Nanobody designs against the PqqA binding protein from Acetobacteraceae

The nanobody covers a surface of the PqqA binding protein made of helices, a strand and adjoining loops, where hydrophobic side chains lie among acidic ones.

Target sequence: MTGAPAHSITETTVPRFARGTRLQYDRVREMWFIQAPERAFHADPVAAEILQLVDGTRTLGAVIDLLAQKFDAPRPVIAQDVLAMVAELAEKQVLLHA

Starting nanobody: QVQLQESGGGLVQAGGSLRLSCTTSGRLGLSSDMSWFRQAPGEEREFVGAIRGYDGKTDYADSVKGRFTISRDNAKNTFYLQMNSLKTEDTAVYYCAARERKFINPGEEYVYWGQGTQVTVSS

Backbone model:
């Protein structure tokens, strides 16, 4: 299974981290990183909140619903940002989906 | 590019109230915030307050705390500054500003400013 193109990401998508890729917190820098085998990406704190819910079993709709319980923002705003971020990370082959 | 338009400025007597609006040309993301600044003639631009995008937490300069309130209407892409118990010292041009960060590799910040709206508080 490989990463899908960005334009195919929907709320029914079930994302997972690619092989050898994980989210981690760097305590020295006090920053979140997505660590992949040959590169790393800095993740903003909101992005880290989103990625902590990516477990390979939740749909993005379920992720968005959980964030809507936590954030003080309308669900459509959360959905747009989550779908866009996941699409970007799928293009970078950080996230995969079936 | 996000464009900002302030409105609601004008002349008001001391002790009165005024509500400023800032409408953005598009939706701001979860990693954004909105701020109000003001500038009196011959003075540097001064922070008034801010609202954080994802949770709506607010922060205020000590000089306005308890008198000014920031709120938002996400459906209208509009932010408000409610100014109560106005003093002549609050006379200034008020600016809204939006700061956006990317989710991934957010080393770049983009700050957008409105053109300002005059608030004059008479005694």
């Amino acid at each position: 299974m490989t990463g899908a193109p960005a334009h195919s990401i929907t709320e029914t998508t079930v994302p997972r981290f690619a092989r050898g890729t994980r989210l981690q917190y760097d305590r020295v820098r006090e920053m979140w990183f997505i660590q992949a085998p040959e590169r790393a990406f800095h993740a903003d704190p909101v992005a880290a909140e989103i990625l902590q819910l990516v477990d390979g079993t939740r749909t993005l709709g379920a992720v968005i619903d959980l964030l809507a319980q936590k954030f003080d923002a309308p669900r459509p705003v959360i959905a747009q940002d989550v779908l866009a971020m996941v699409a970007e990370l799928a293009e970078k082959q950080v996230l995969l989906h079936a | 590019q996000v464009q900002l338009q302030e409105s609601g400025g004008g002349l008001v007597q001391a002790g009165g109230s005024l509500r400023l609006s800032c409408t953005t040309s598009g939706r701001l993301g979860l990693s954004s915030d909105m701020s109000w600044f003001r500038q009196a003639p011959g003075e540097e631009r001064e922070f008034v307050g801010a609202i954080r995008g994802y949770d709506g937490k607010t922060d205020y300069a000590d000089s306005v705390k308890g008198r000014f309130t920031i709120s938002r209407d996400n459906a209208k892409n509009t932010f408000y500054l409610q100014m109560n118990s106005l003093k002549t010292e609050d006379t200034a041009v008020y600016y809204c500003a939006a700061r956006e960060r990317k989710f991934i590799n957010p080393g770049e910040e983009y700050v957008y400013w409105g053109q300002g709206t005059q608030v004059t508080v008479s005694s």

All structures and binding outcomes here are computed, not measured. Residues are numbered sequentially along each chain, not by an antibody scheme. Every change is made to the nanobody, in the template, meaning the best design so far.

Design 1. R27->M/G29->A/Y54->D alters CDR1 and CDR2. R27 contacts target V77, Q80 and D81, G29 grazes D81, and Y54 rests on target V46 and F71. Versus the template, this variant is probably a far weaker binder. It cannot be placed reliably; lost aromatic packing and an added carboxylate near an acidic surface are plausible causes.

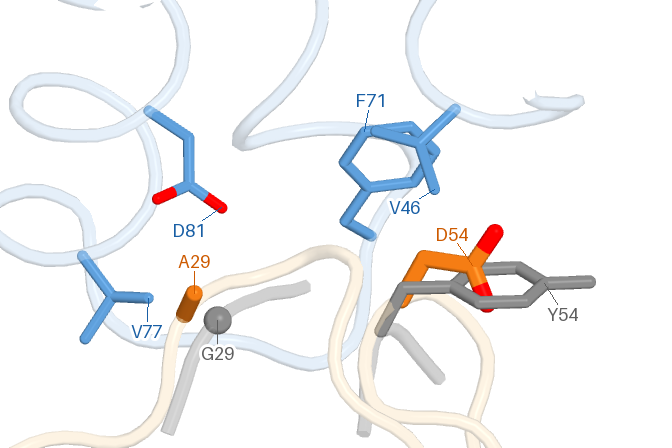
Y54->D and G29->A near target V46, F71, V77 and D81, with old side chains gray, new ones orange and target residues blue. Only one of the repeated predictions is pictured each time, with dashes for its possible hydrogen bonds; the text goes by what most predictions agree on, which may be fewer bonds.

Design 2. R27->P/G53->M/F103->R replaces R27 again, along with G53, which skims target D72, and CDR3's F103, which covers target V46, A47, D81 and M85. The predicted takeaway is that binding improves, and this becomes the template. R103 keeps the backbone hydrogen bond to target D44 and forms a salt bridge with D81, perhaps replacing the one R27 made. P27 and M53 make only marginal contact.

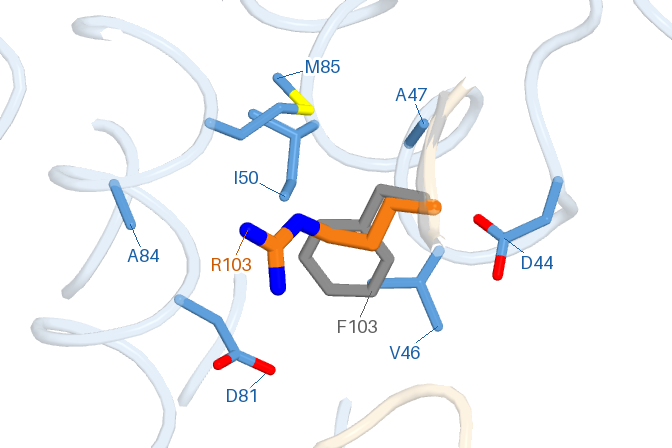
F103->R among target D44, V46, A47, D81 and M85.

Design 3. K102->H/N105->F alters CDR3, where K102 grazes target D44 and N105 touches target F41 and hydrogen-bonds to the H42 backbone. Of template and variant, neither is predicted to bind better, so the template stays. H102 has no lasting contact, while F105 lies against target F41 and K92, possibly offsetting the lost hydrogen bonds.

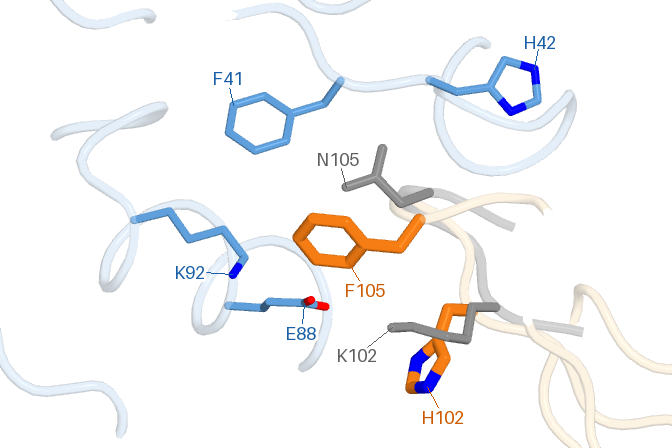
N105->F and K102->H with target F41, H42, E88 and K92.

Design 4. D33->E/R103->V changes a CDR1 residue without stable target contact and the arginine paired with target D81. Swapping these in is expected to give a stronger binder, and both are kept. V103 retains the backbone bond and nestles against target D44, V46, A47 and M85, while binder P27 and I104 gain packing. A better hydrophobic fit may be responsible, though E33 could act indirectly.

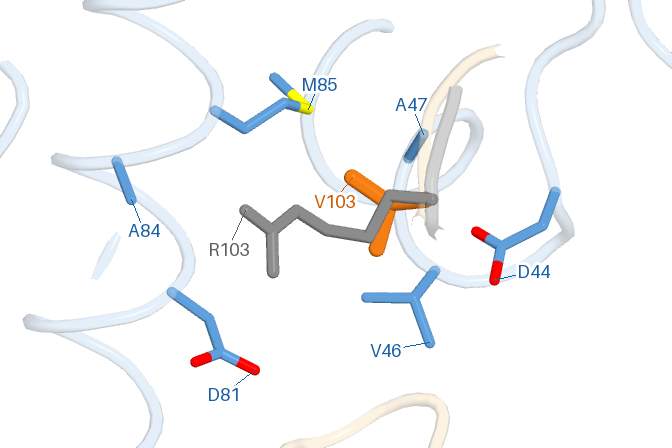
R103->V among target D44, V46, A47 and M85.

Design 5. Y54->W/N105->W enlarges the residue on target V46 and F71 and the one along target F41 and H42. Against the template, the variant probably binds far more weakly. W54 preserves the tyrosine's contacts, but W105 loses F41 and the hydrogen bonds to H42, and binder V103 and I104 shed some packing. The added bulk may displace CDR3.

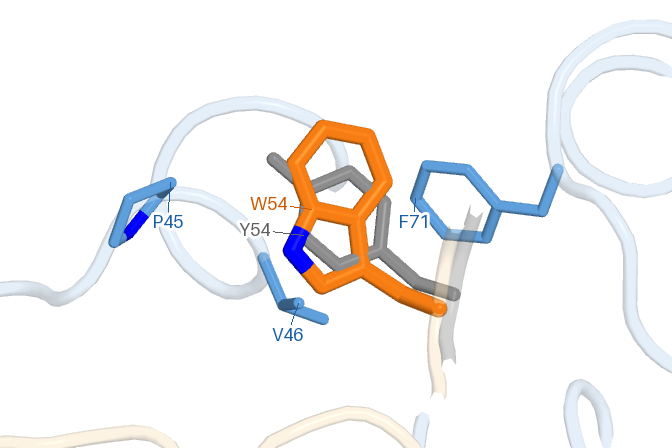
Y54->W beside target P45, V46 and F71.

Design 6. L28->I/K102->N/P106->S affects light contacts (L28 with target V77, K102 with target D44 and E88) and the packing of P106 against target H42. In the prediction, binding deteriorates sharply. No dependable pose emerges. Losing proline's rigidity may loosen CDR3, though that change is not isolated.

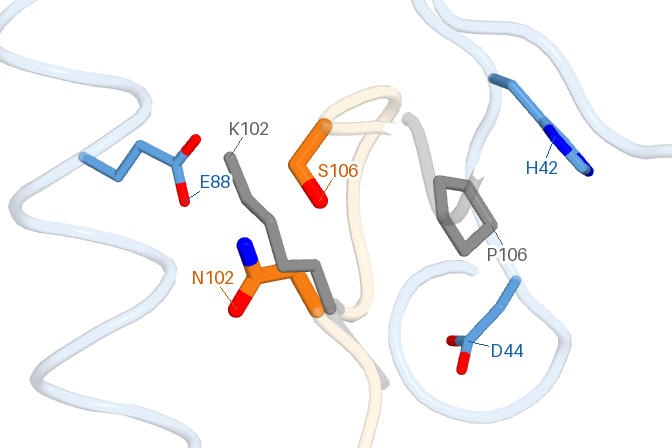
P106->S and K102->N, laid onto the template's pose, with target H42, D44 and E88.

Design 7. Y54->F/N105->D/P106->G alters the ring on target V46 and F71 and the CDR3 pair along target H42. Of the two designs, the template is predicted to be much the better binder. The variant's placement is uncertain; a new negative charge beside a flexible glycine could disrupt pairing with the target strand.

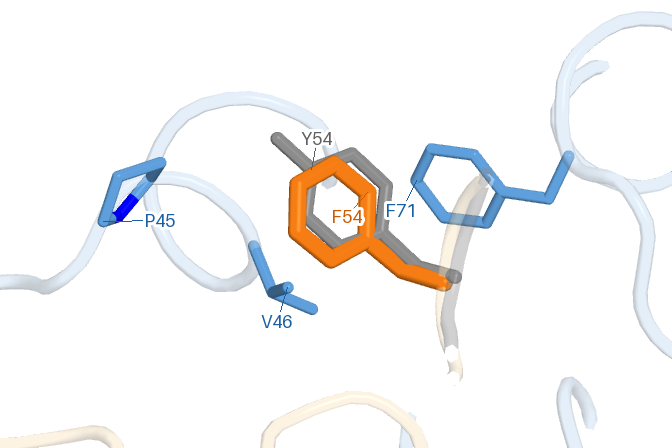
Y54->F beside target P45, V46 and F71.

Design 8. S31->F/K102->R replaces the CDR1 serine that hydrogen-bonds to target D44 and the lysine that brushes target D44 and E88. These changes are expected to leave a far weaker binder. The modelled complex is unreliable, but phenylalanine cannot make serine's side-chain hydrogen bond and may be too large here.

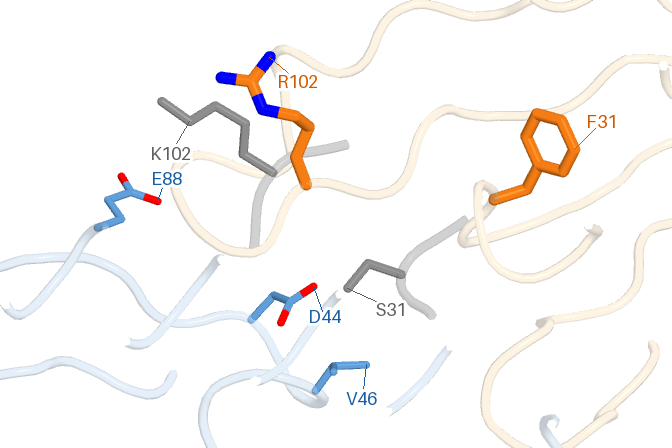
K102->R and S31->F, laid onto the template's pose, with target D44, V46 and E88.

Design 9. Y54->F/E100->I removes the hydroxyl from the ring on target V46 and F71 and replaces a CDR3 glutamate lacking stable target contact. Versus the template, the variant is probably the weaker binder. F54 keeps the same contacts and I100 gains none, so the contacts do not explain the decline.

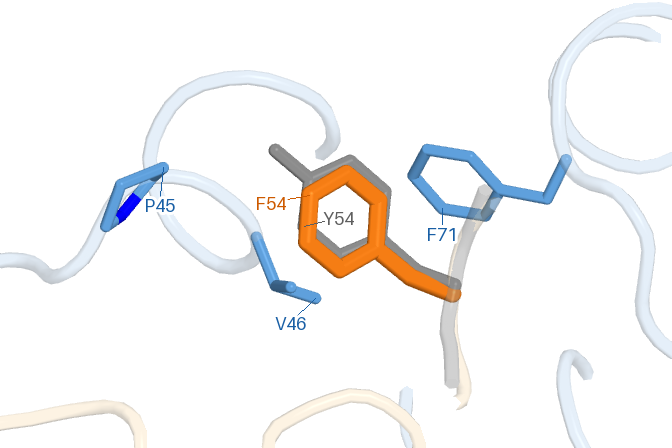
Y54->F with target P45, V46 and F71.

Design 10. M53->G/V111->T restores glycine where methionine skims target D72 and A73, and changes a CDR3 valine outside the interface. The computed result is that binding improves, making this the template. G53 only grazes target D72 and T111 makes no persistent contact, so any benefit may come through loop conformation.

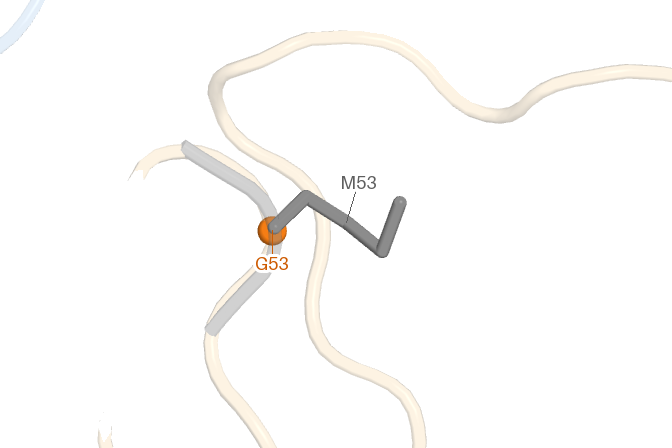
M53->G, with no target residue near enough to draw.

Design 11. G29->V/I104->R/P106->S replaces G29, lightly touching target V77 and D81; I104, seated on target F41, A43, M85 and L89; and P106, against target H42 and D44. Between template and variant, the better predicted binder is the template, by far. No trustworthy pose results. Arginine's charge probably suits the hydrophobic patch poorly, and the other changes may disturb the loops.

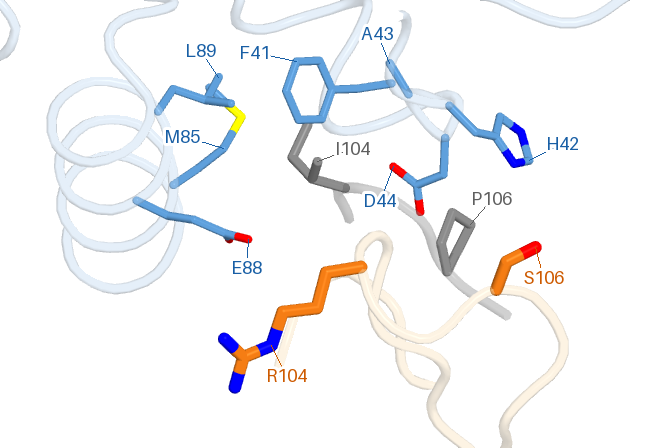
I104->R and P106->S, laid onto the template's pose, with target F41, H42, A43, M85 and L89.

Design 12. P27->R/V103->R replaces the proline on target V77 and the valine on target D44, V46, A47 and M85. Swapping in both arginines is predicted to weaken binding greatly. R27 still meets target V77. R103 pairs with target D81 but gives up V46, A47 and M85, and binder K102 loses a salt bridge to target E88. As design 4 suggests, the charge pair may not repay the lost packing.

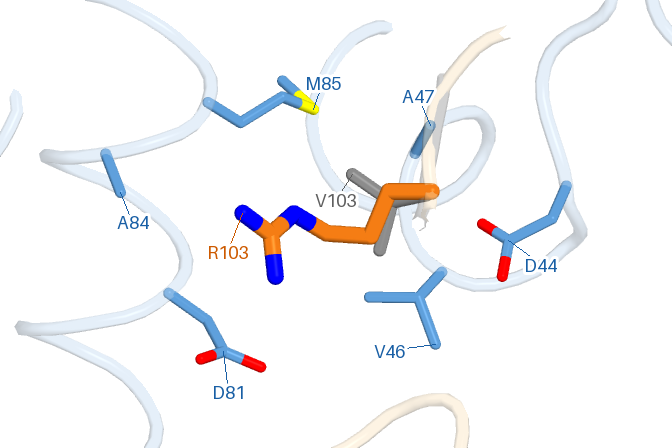
V103->R among target D44, V46, A47, D81 and M85.

Design 13. L30->R/Y54->M/V103->E changes residues that all touch target V46, with CDR1's L30 also reaching target F71, V77, I78 and D81. Relative to the template, the variant is probably a far weaker binder. It finds no convincing pose, plausibly because charges at binder positions 30 and 103 are costly to bury against hydrophobic side chains.

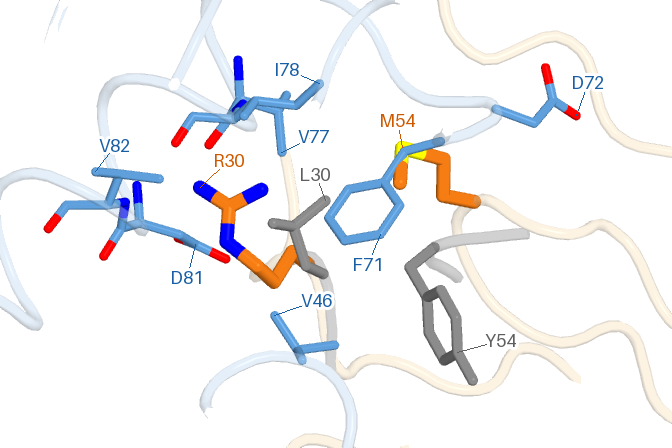
L30->R and Y54->M, laid onto the template's pose, with target V46, F71, V77, I78 and D81.

Design 14. P27->R/V103->N/Y110->T changes the proline on target V77, the valine on target D44, V46, A47 and M85, and a CDR3 tyrosine outside the interface. The predicted takeaway is improved binding, and this becomes the template. R27 adds a hydrogen bond to target Q80, while N103 keeps the backbone bond and the packing against target A47 and M85. Design 12 also has R27, so the contrast lies with the compact, neutral N103, the non-contacting T110, or both.

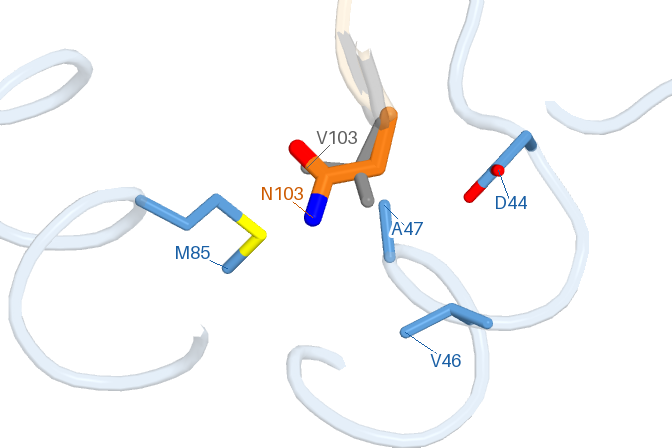
V103->N among target D44, V46, A47 and M85.

Design 15. S31->Y/P106->N replaces the serine bonded to target D44 and the proline against target H42. Of the two designs, the template is computed to bind far better. The variant's position is unresolved; crowding in CDR1, a looser CDR3 or both could be responsible.

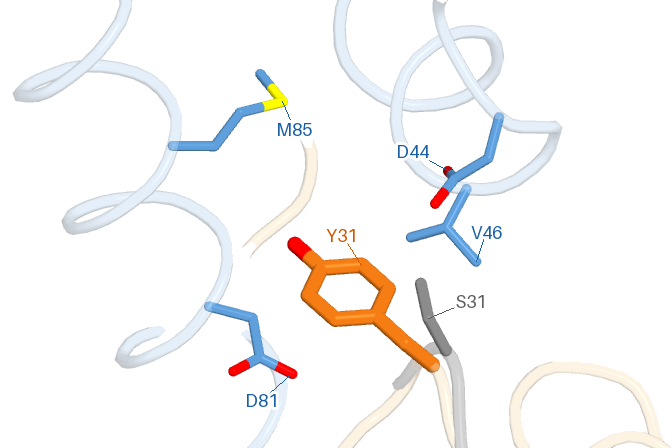
S31->Y near target D44, V46, D81 and M85.

Design 16. S31->F/Y54->I/I104->Y alters the hydrogen bond to target D44, the ring on target V46 and F71, and the isoleucine on target F41, A43, M85 and L89. Introducing these is expected to leave a much weaker binder. With no reliable pose, poor steric fit in any of the loops is a possible explanation.

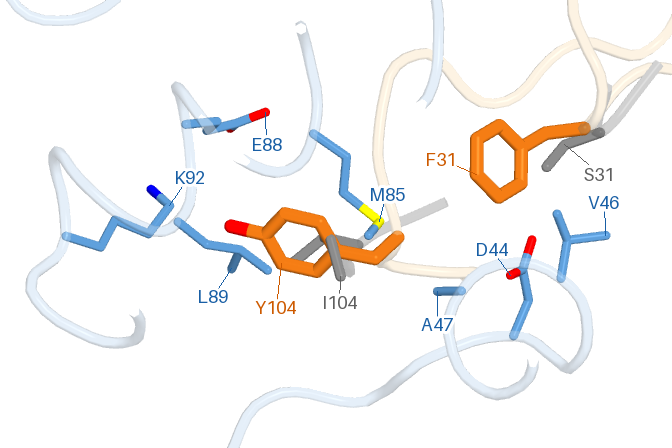
I104->Y and S31->F with target D44, V46, M85, E88 and L89.

Design 17. R27->Y/D55->Y/I104->Y replaces R27, on target V77 and Q80; CDR2's D55, which grazes target D72; and I104 on its hydrophobic patch. Versus the template, the variant probably binds far more weakly. Y27 reaches target P74 but loses the Q80 bond, and Y55 has no lasting contact. Y104 leaves target F41 and A43 for E88 and K92. Despite new polar contacts, including its hydrogen bond to target E88, partly vacating the patch may be costly.

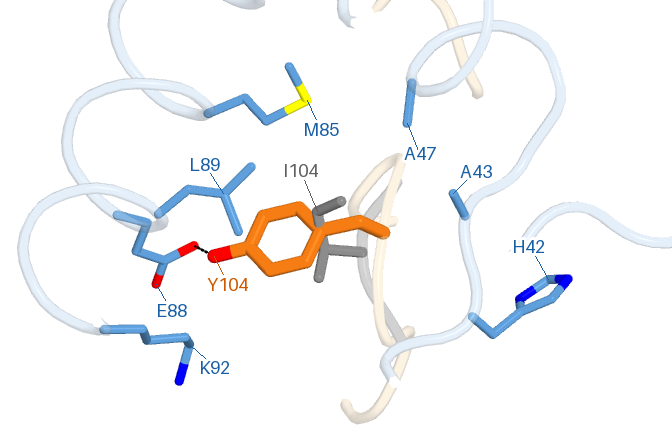
I104->Y among target A43, M85, E88, L89 and K92.

The best design overall is design 14, which has a confidently modelled interface and is predicted to bind far better than the start. Its net changes are D33->E/F103->N/Y110->T/V111->T.

Final nanobody: QVQLQESGGGLVQAGGSLRLSCTTSGRLGLSSEMSWFRQAPGEEREFVGAIRGYDGKTDYADSVKGRFTISRDNAKNTFYLQMNSLKTEDTAVYYCAARERKNINPGEETTYWGQGTQVTVSS

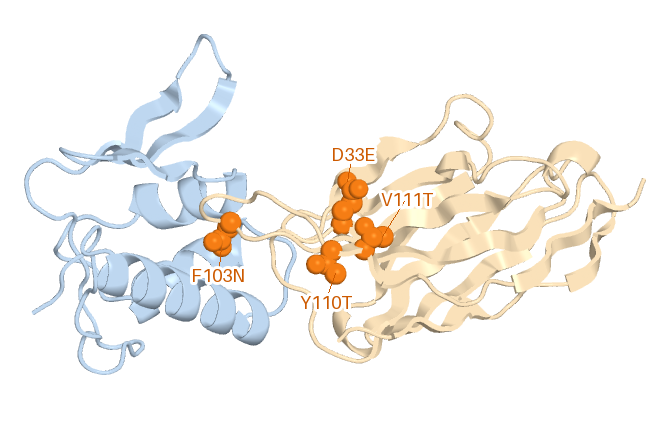
The final complex, with the target pale blue, the binder pale orange and side chains that differ from the start as orange spheres.

The predictions favor a binder that covers the target's hydrophobic patches and hydrogen-bonds to the nearby backbone. Aliphatic L30 and aromatic Y54 cover target V46 and F71, while aliphatic I104 sits on target F41, A43, M85 and L89. The backbones of binder residues 54, 103 and 105 pair with target D72, D44 and H42, respectively. Binder position 103 appears best served by a compact, uncharged side chain, valine or asparagine, that reaches target A47 and M85.

Around this core, the favored design keeps small, polar S31 for target D44, and N105 and rigid P106 along the target strand, although phenylalanine appears tolerated at 105. Framework R72 forms a salt bridge with target D72, framework N74 meets target P74, and binder position 27 accepts arginine or proline.

The predictions disfavor designs with charges at binder positions 30, 54 or 104, aromatic rings at 31 or 104, or replacements of Y54 or P106. These changes always come with others, so their individual costs remain inferences.